# A nanobody against a Corynebacterium DUF3239 domain-containing protein

Target sequence: MGKTQQLYDSHPLAPAVITENTGTTVTLTALVNTNVDPALPPRWGVTSLVVKPIPNTGDKIGTRVPVTAVGAQRSTHDKNHWQTITPMPIAWATPDEDVIATARKSVPQEQWHVLDKARKKDAVIQDSKNSLVLI

Starting nanobody: QVQLVETGGGLVQPGGSLKLSCAASGSISSMIVVGWYRQAPGKQRELVATMTRKGNTNSEDSVKGRFTISRDNAKNTVYLQMNSLKPEDTAVYYCNADESEYGLEDYWGQGTQVTVSS

Structure prediction before any mutation:
């Protein structure tokens, strides 16, 4: 049984990057699929979480952080879409650098590129702290 | 700055074997993870296999049991042994190495073509 695959069976793997660093907190900005049904073509959104420095993870802006995208609340207007999604770093669940590095490589490369383009606009980073920002 | 160069691609019949090599201009023993990706015409680049610095390997389901990633740190070379090749394995194969334990930068080779055809 693959350790990385089992972790992702219940919550989708997603790309995140550190987009801000205050010295005591970092901002984790993630690309997430807002469709509740993962079989549909993805409907991309961005969400950001301000957290303490993540264990076993660098803190430089641009650091790629693999996360699980945990849907928390469906949209009250359209139940086919998540209203909130929490990006939870793989590193919160394990100190194993092999699991973390494998997860980072398992995120499709296209998703890293989509996130990199979206995060170039500071408004996307700031707005995504309060709600999902559709892109 | 590390350069990666893939070799070993070519034309092979279904059921055949190829061994790809990826020579690095720097030390691969310091790479957190090395791996192989492939891109077939009209498709997105997909992960094929990875090997971490500790030697743990992972392969995608479609190649599991047929492809084996390995490396020789003394030669700064990563390998992909491909057995029981199918036409669906036809693609450009890319070597990838991630030097930063924080995921800031990785390195890509230019790719080598593998064609599986009668």
């Amino acid at each position: 049984m693959g350790k990385t695959q089992q972790l992702y069976d219940s919550h989708p793997l997603a790309p995140a990057v550190i987009t801000e660093n205050t010295g005591t907190t970092v901002t984790l900005t993630a690309l997430v699929n807002t469709n509740v049904d993962p079989a549909l073509p993805p409907r991309w959104g961005v969400t950001s979480l301000v957290v303490k420095p993540i264990p076993n993870t660098g803190d430089k802006i641009g650091t790629r952080v693999p996360v699980t995208a945990v849907g928390a609340q469906r949209s009250t207007h359209d139940k086919n879409h998540w209203q909130t999604i929490t990006p939870m770093p793989i590193a919160w669940a394990t100190p194993d650098e092999d699991v973390i590095a494998t997860a980072r490589k398992s995120v499709p490369q296209e998703q890293w590129h989509v996130l990199d383009k979206a995060r170039k606009k500071d408004a996307v980073i700031q707005d995504s702290k309060n709600s999902l920002v559709l892109i | 700055q590390v350069q990666l160069v893939e070799t070993g691609g070519g034309l092979v019949q279904p059921g055949g074997s190829l061994k790809l090599s990826c020579a690095a201009s720097g030390s691969i023993s310091s790479m957190i993870v090395v791996g192989w990706y492939r891109q077939a015409p009209g498709k997105q680049r997909e992960l094929v296999a990875t090997m971490t610095r500790k030697g743990n390997t992972n392969s995608e389901d479609s190649v599991k049991g047929r492809f084996t990633i390995s490396r020789d740190n003394a030669k700064n070379t990563v390998y992909l042994q491909m057995n029981s090749l199918k036409p669906e394995d036809t693609a450009v194969y890319y070597c990838n190495a991630d030097e930063s334990e924080y995921g800031l930068e990785d390195y890509w080779g230019q790719g080598t073509q593998v064609t599986v055809s009668s």

The site centres on a helical stretch of the target bearing acidic E97 and D98, small A101 and T102, and basic R104 and K105, with strands and loops nearby. Numbering is sequential along each chain, not an antibody scheme. Every structure and outcome here is computed, with nothing measured in a laboratory. Each variant is built on and compared with the reference, the best design so far, and replacements always name binder residues.

## CDR2 and CDR3

Binder T50 rests against target K105, binder N96 hydrogen-bonds to that lysine, and binder G103 grazes target G62 and R64. Is the predicted effect of T50P/N96Q/G103Q on affinity positive, negative, or null?

Strongly negative. No reliable binding arrangement emerges. Disturbing the lysine's surroundings may be responsible, but the three replacements cannot be judged separately.

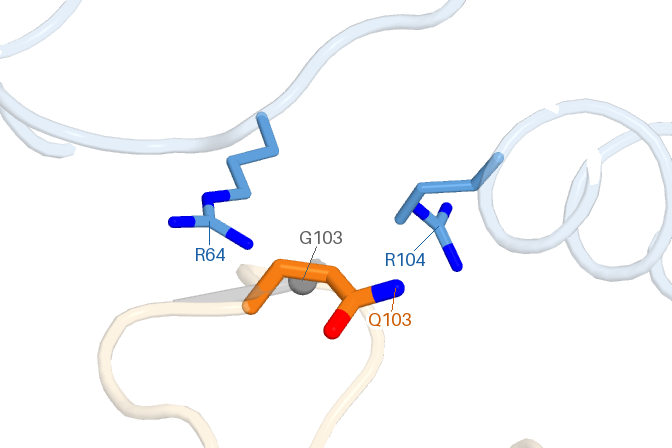
G103Q near target R64 and R104, with the old side chain gray, the new one orange and target residues blue. These views use one predicted model apiece and draw its polar contacts as dashes; the text goes by what most predictions agree on, which may be fewer bonds.

Binder K54 lies against target E97 and D98. Does K54R strengthen predicted binding?

Yes. Arginine forms salt bridges with target D96 and D98, probably because its broad guanidinium group can engage neighbouring carboxylates more readily than lysine's amine. K54R enters the reference.

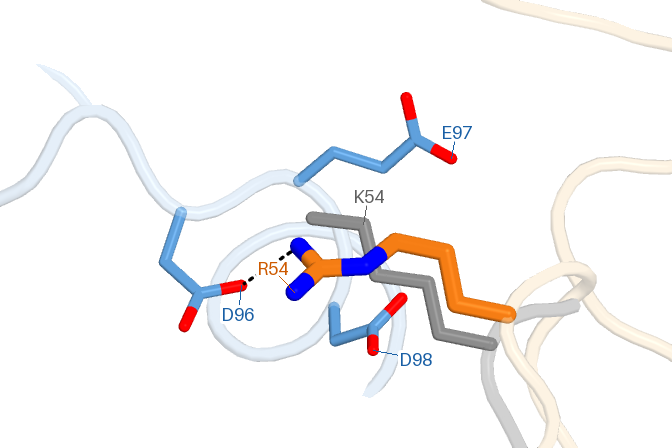
K54R beside target D96, E97 and D98.

Binder D98 forms salt bridges with target R104 and K105, while binder Y102 touches target G58 and binder L104 touches target K60 and G62. Is any binding benefit expected from D98Q/Y102S/L104H?

None; the set is a severe predicted liability, leaving the nanobody's placement uncertain. Removing the charge opposite the basic pair is a plausible cause, though not isolated here.

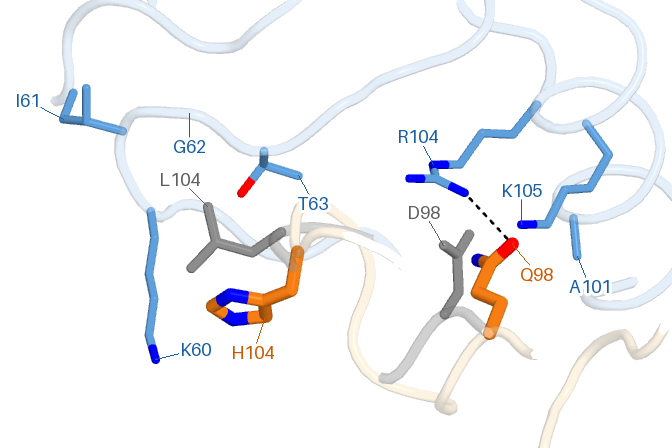
D98Q and L104H with target K60, G62, R104 and K105.

Binder I32 brushes target A101 and R104, binder T50 meets target K105, and binder Y102 meets target G58. Which way does I32M/T50E/Y102K move predicted affinity, if at all?

Sharply down, with no dependable complex. Glutamate might seem a natural partner for the lysine, but any such advantage fails to show in this combination.

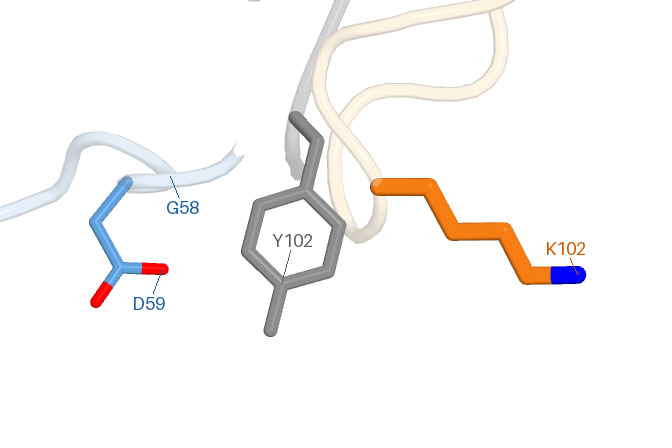
Y102K near target G58 and D59, with the variant laid onto the earlier design's pose.

Binder R53 pairs with target E97, binder R54 pairs with target D96 and D98, and binder L104 contacts target K60 and G62. Does R53V/R54F/L104P tighten modelled binding?

No, it becomes far weaker, and no convincing docking is found. Both positive charges facing the acidic patch are gone, a likely cost, although proline could also distort CDR3.

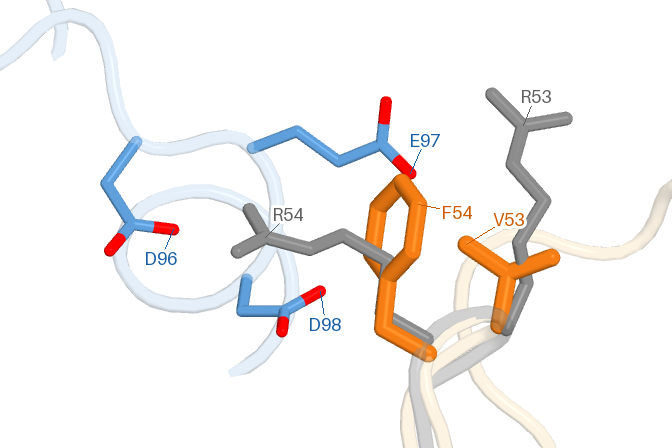
R53V and R54F near target D96, E97 and D98, with the variant laid onto the earlier design's pose.

## Along the target helix

Binder V33 sits against target A101 and K105. Is there any predicted benefit from V33I?

Yes. Isoleucine keeps those contacts and also reaches target T102. Its extra carbon probably fills space along the helix while preserving a nonpolar, branched shape. V33I joins K54R in the reference.

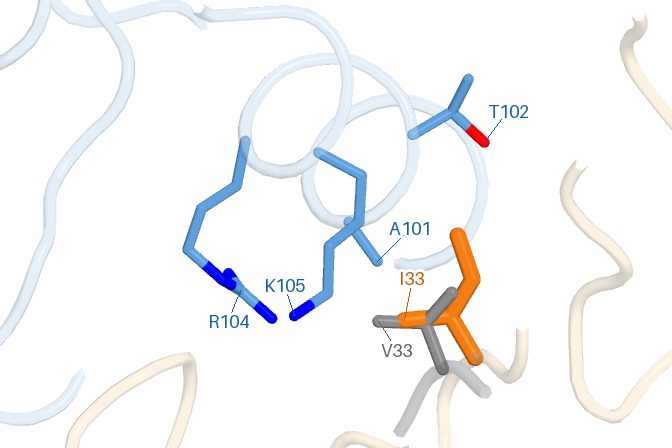
V33I with target A101, T102, R104 and K105.

Binder D106 makes a salt bridge with target K105. Is the computed effect of D106L on affinity positive, negative, or null?

Negative. Leucine contacts target R64 instead, and binder D98 loses its bridge to target R104. New contacts appear elsewhere, including binder Y37 against target K105, but apparently do not repay the lost charge pairing.

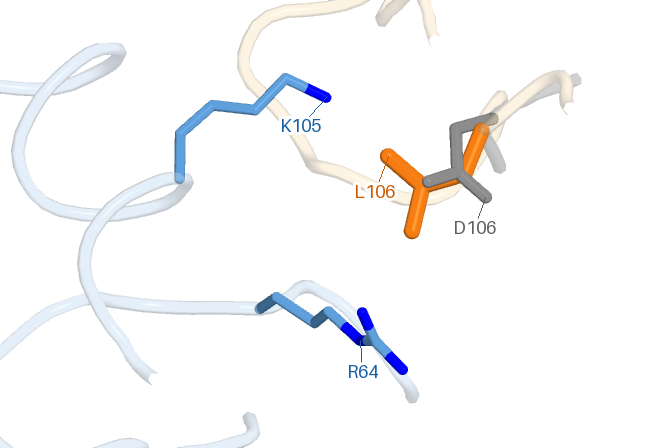
D106L with target R64 and K105.

Binder R53 forms a salt bridge with target E97. Is R53Y predicted to strengthen binding?

No, binding is predicted to weaken. Tyrosine finds no lasting contact with the target, suggesting that this position depends on a long, positive side chain reaching the glutamate.

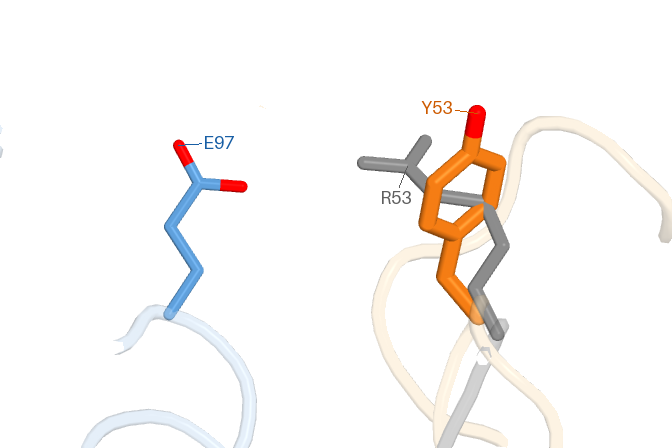
R53Y near target E97.

Binder T50 lies against target K105. Does T50M bring any modelled binding benefit?

None; it is a liability. Methionine touches both target T102 and K105, but binder I33 and N58 lose contact with that threonine, and binder Y37 loses its hydrogen bond to the lysine's backbone. The longer side chain seems to crowd its neighbours.

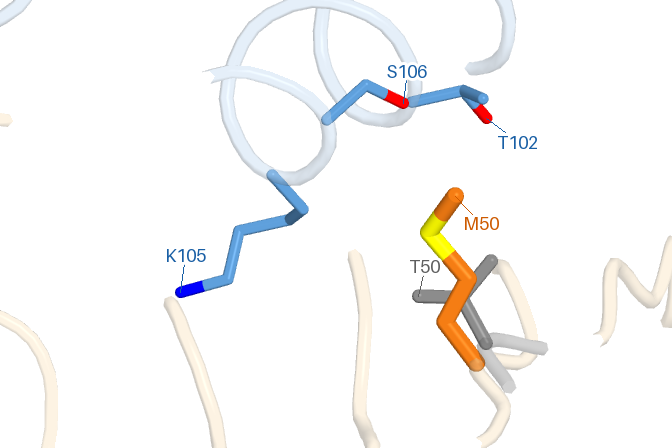
T50M with target T102, K105 and S106.

Binder I33 nestles against target A101, T102 and K105. Does I33D raise predicted affinity, lower it, or leave it alone?

It lowers it greatly. Aspartate gains a salt bridge to target R104 and a backbone hydrogen bond with target K105, but the nonpolar packing disappears, as does the hydrogen bond from binder N56 to target D98. Stripping water from a charge in this snug spot probably costs more than the bridge returns.

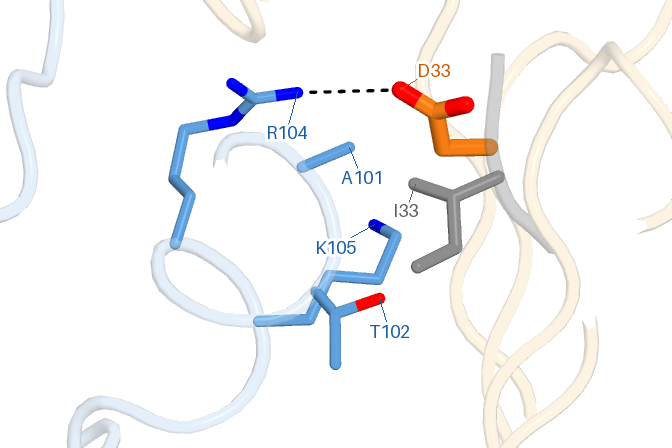
I33D with target A101, T102, R104 and K105.

Binder D98 bridges to target R104 and K105. Does D98N strengthen computed binding?

No, it weakens it substantially. Asparagine manages a hydrogen bond to the lysine, but the salt bridges vanish, and binder I33 and Y37 also lose contacts. Since the two side chains are nearly the same size, the negative charge appears to be what matters.

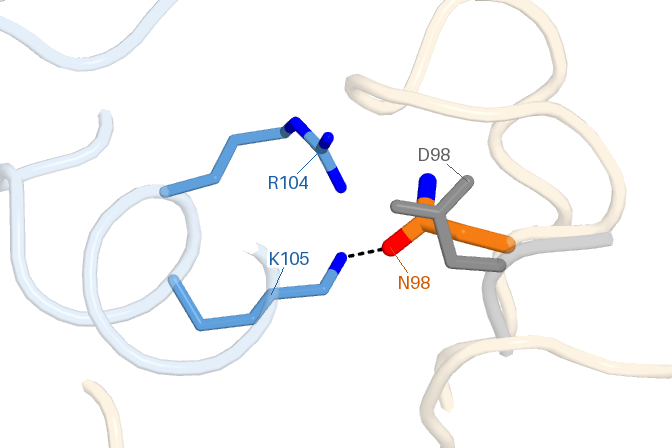
D98N with target R104 and K105.

## CDR3 and its neighbours

Binder L104 contacts target K60, G62 and T63. Is any binding benefit predicted from L104W?

None; it does harm. Tryptophan keeps target K60 and T63 but loses G62, while binder Y102 gains contact with target T63. The rigid ring may fit less well, though these small changes do not clearly explain the decline.

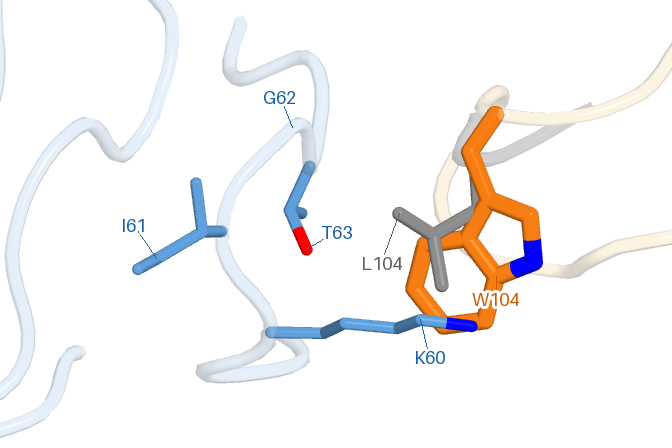
L104W with target K60, I61, G62 and T63.

Binder I32 only skims target E97 and A101, and binder V34 and E101 have no consistent target contact. Is the predicted effect of I32V/V34M/E101P on affinity positive, negative, or null?

Essentially null, so the reference stands. The nanobody shifts: valine meets target E97, and proline lies against target E97 and I100, with a backbone hydrogen bond to target R104. Methionine stays off the target. Binder R53 gains a bridge to target D98, but binder N56 loses its hydrogen bond there, so gains and losses may cancel.

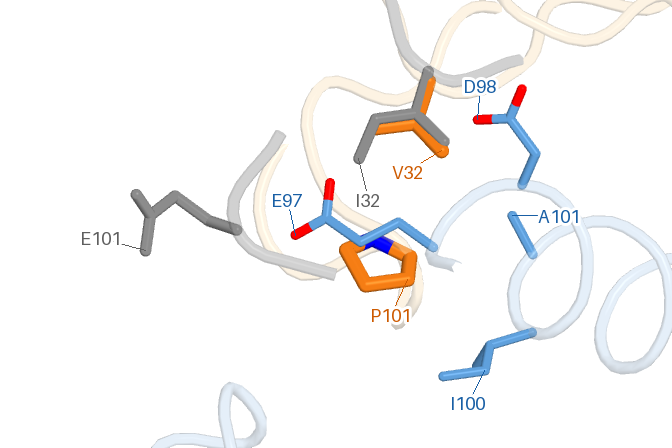
I32V and E101P with target E97, D98, I100 and A101, with the old binder laid onto the new pose.

Binder T50 borders target K105. Does T50Q make modelled binding stronger?

No, much weaker, with no trustworthy placement of the nanobody. Both polar glutamine and nonpolar methionine fare worse than threonine, which suggests limited room at this position.

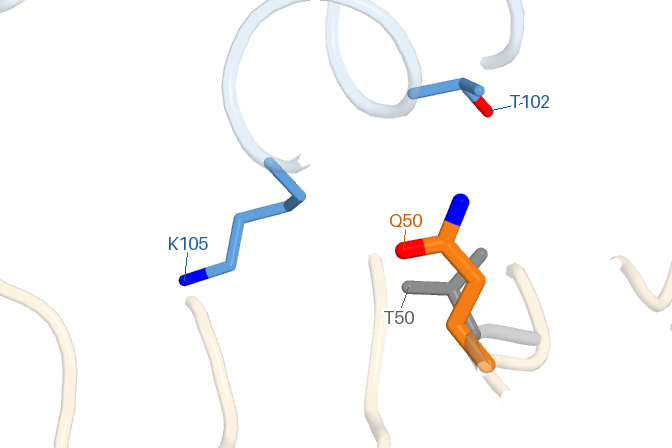
T50Q near target T102 and K105.

Binder I32 lightly touches target E97 and A101, while binder E99 and E101 make no steady contact. Is any binding benefit expected from I32V/E99R/E101P?

Yes, a predicted benefit, and all three enter the reference. Valine and proline make the same contacts as in I32V/V34M/E101P. Binder Y37 trades its earlier contacts for a different hydrogen bond to target K105, binder Q44 bonds to target H113, and binder R53 also bridges to target D98. The new arginine has no stable partner, so contacts do not explain why this trio fares better. Shedding negative charge near the acidic patch may help, as may keeping binder V34.

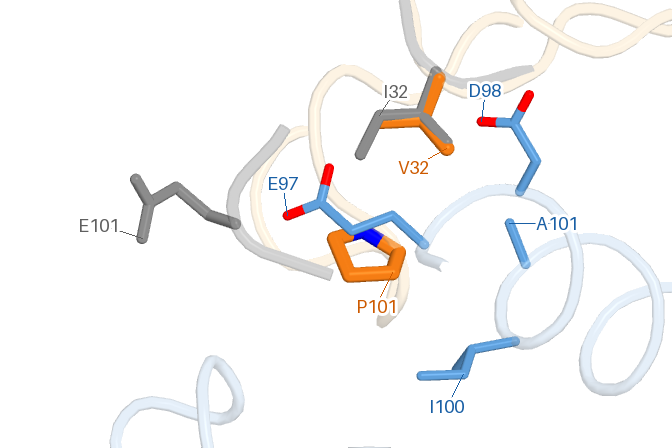
I32V and E101P with target E97, D98, I100 and A101, with the old binder laid onto the new pose.

Binder P101 rests on target E97 and I100 and makes a backbone hydrogen bond with target R104. Is the computed effect of P101W on affinity positive, negative, or null?

Strongly negative. Tryptophan keeps the backbone bond, hydrogen-bonds to target E97 and touches target D98 and A101, but leaves target I100. Binder V32 loses target E97, and binder Q44 loses target H113. The bulky ring probably displaces its neighbours, and proline's restraint on the loop is gone.

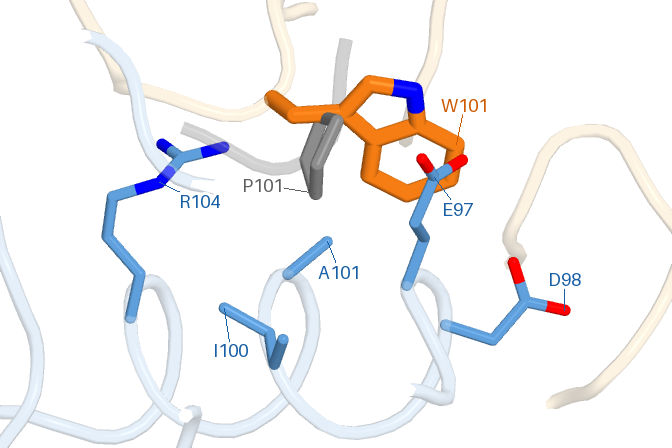
P101W with target E97, D98, I100, A101 and R104.

## The whole interface

The best design carries I32V/V33I/K54R/E99R/E101P and is predicted to bind far better than the start, in a confidently modelled complex.

Final nanobody: QVQLVETGGGLVQPGGSLKLSCAASGSISSMVIVGWYRQAPGKQRELVATMTRRGNTNSEDSVKGRFTISRDNAKNTVYLQMNSLKPEDTAVYYCNADRSPYGLEDYWGQGTQVTVSS

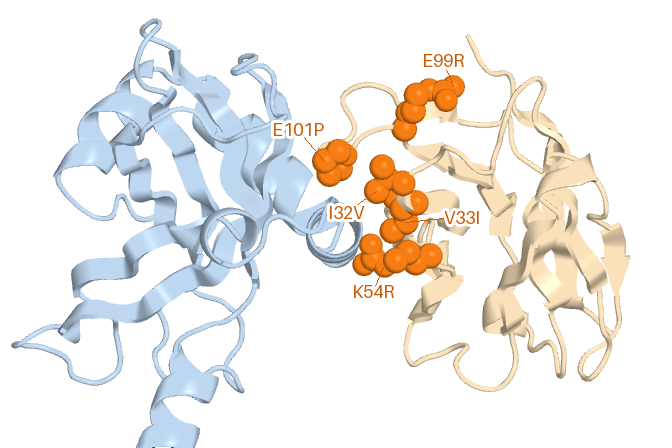
The final complex, with the target pale blue, the binder pale orange and side chains that differ from the start as orange spheres.

The predictions favor matching both charged patches on the target. Arginines at binder positions 53 and 54 face target D96, E97 and D98, while aspartate at binder position 98 faces target R104 and K105. Binder D106 is also preferred over leucine, although its salt bridge is absent from the final model.

Between the patches, the predictions favor modest side chains: nonpolar isoleucine at binder position 33 and small threonine at 50, with binder Y37, L47 and N96 also surrounding target K105. Compact proline suits binder position 101, though its gain comes only together with V32 and R99. Binder Y102 and L104 cover the target's neighbouring loop and strands.

The predictions argue against neutralizing binder R53 or D98, placing an acid at 33, lengthening 50, or putting tryptophan at 101 or 104. Here, a new contact often comes at the expense of those already in place.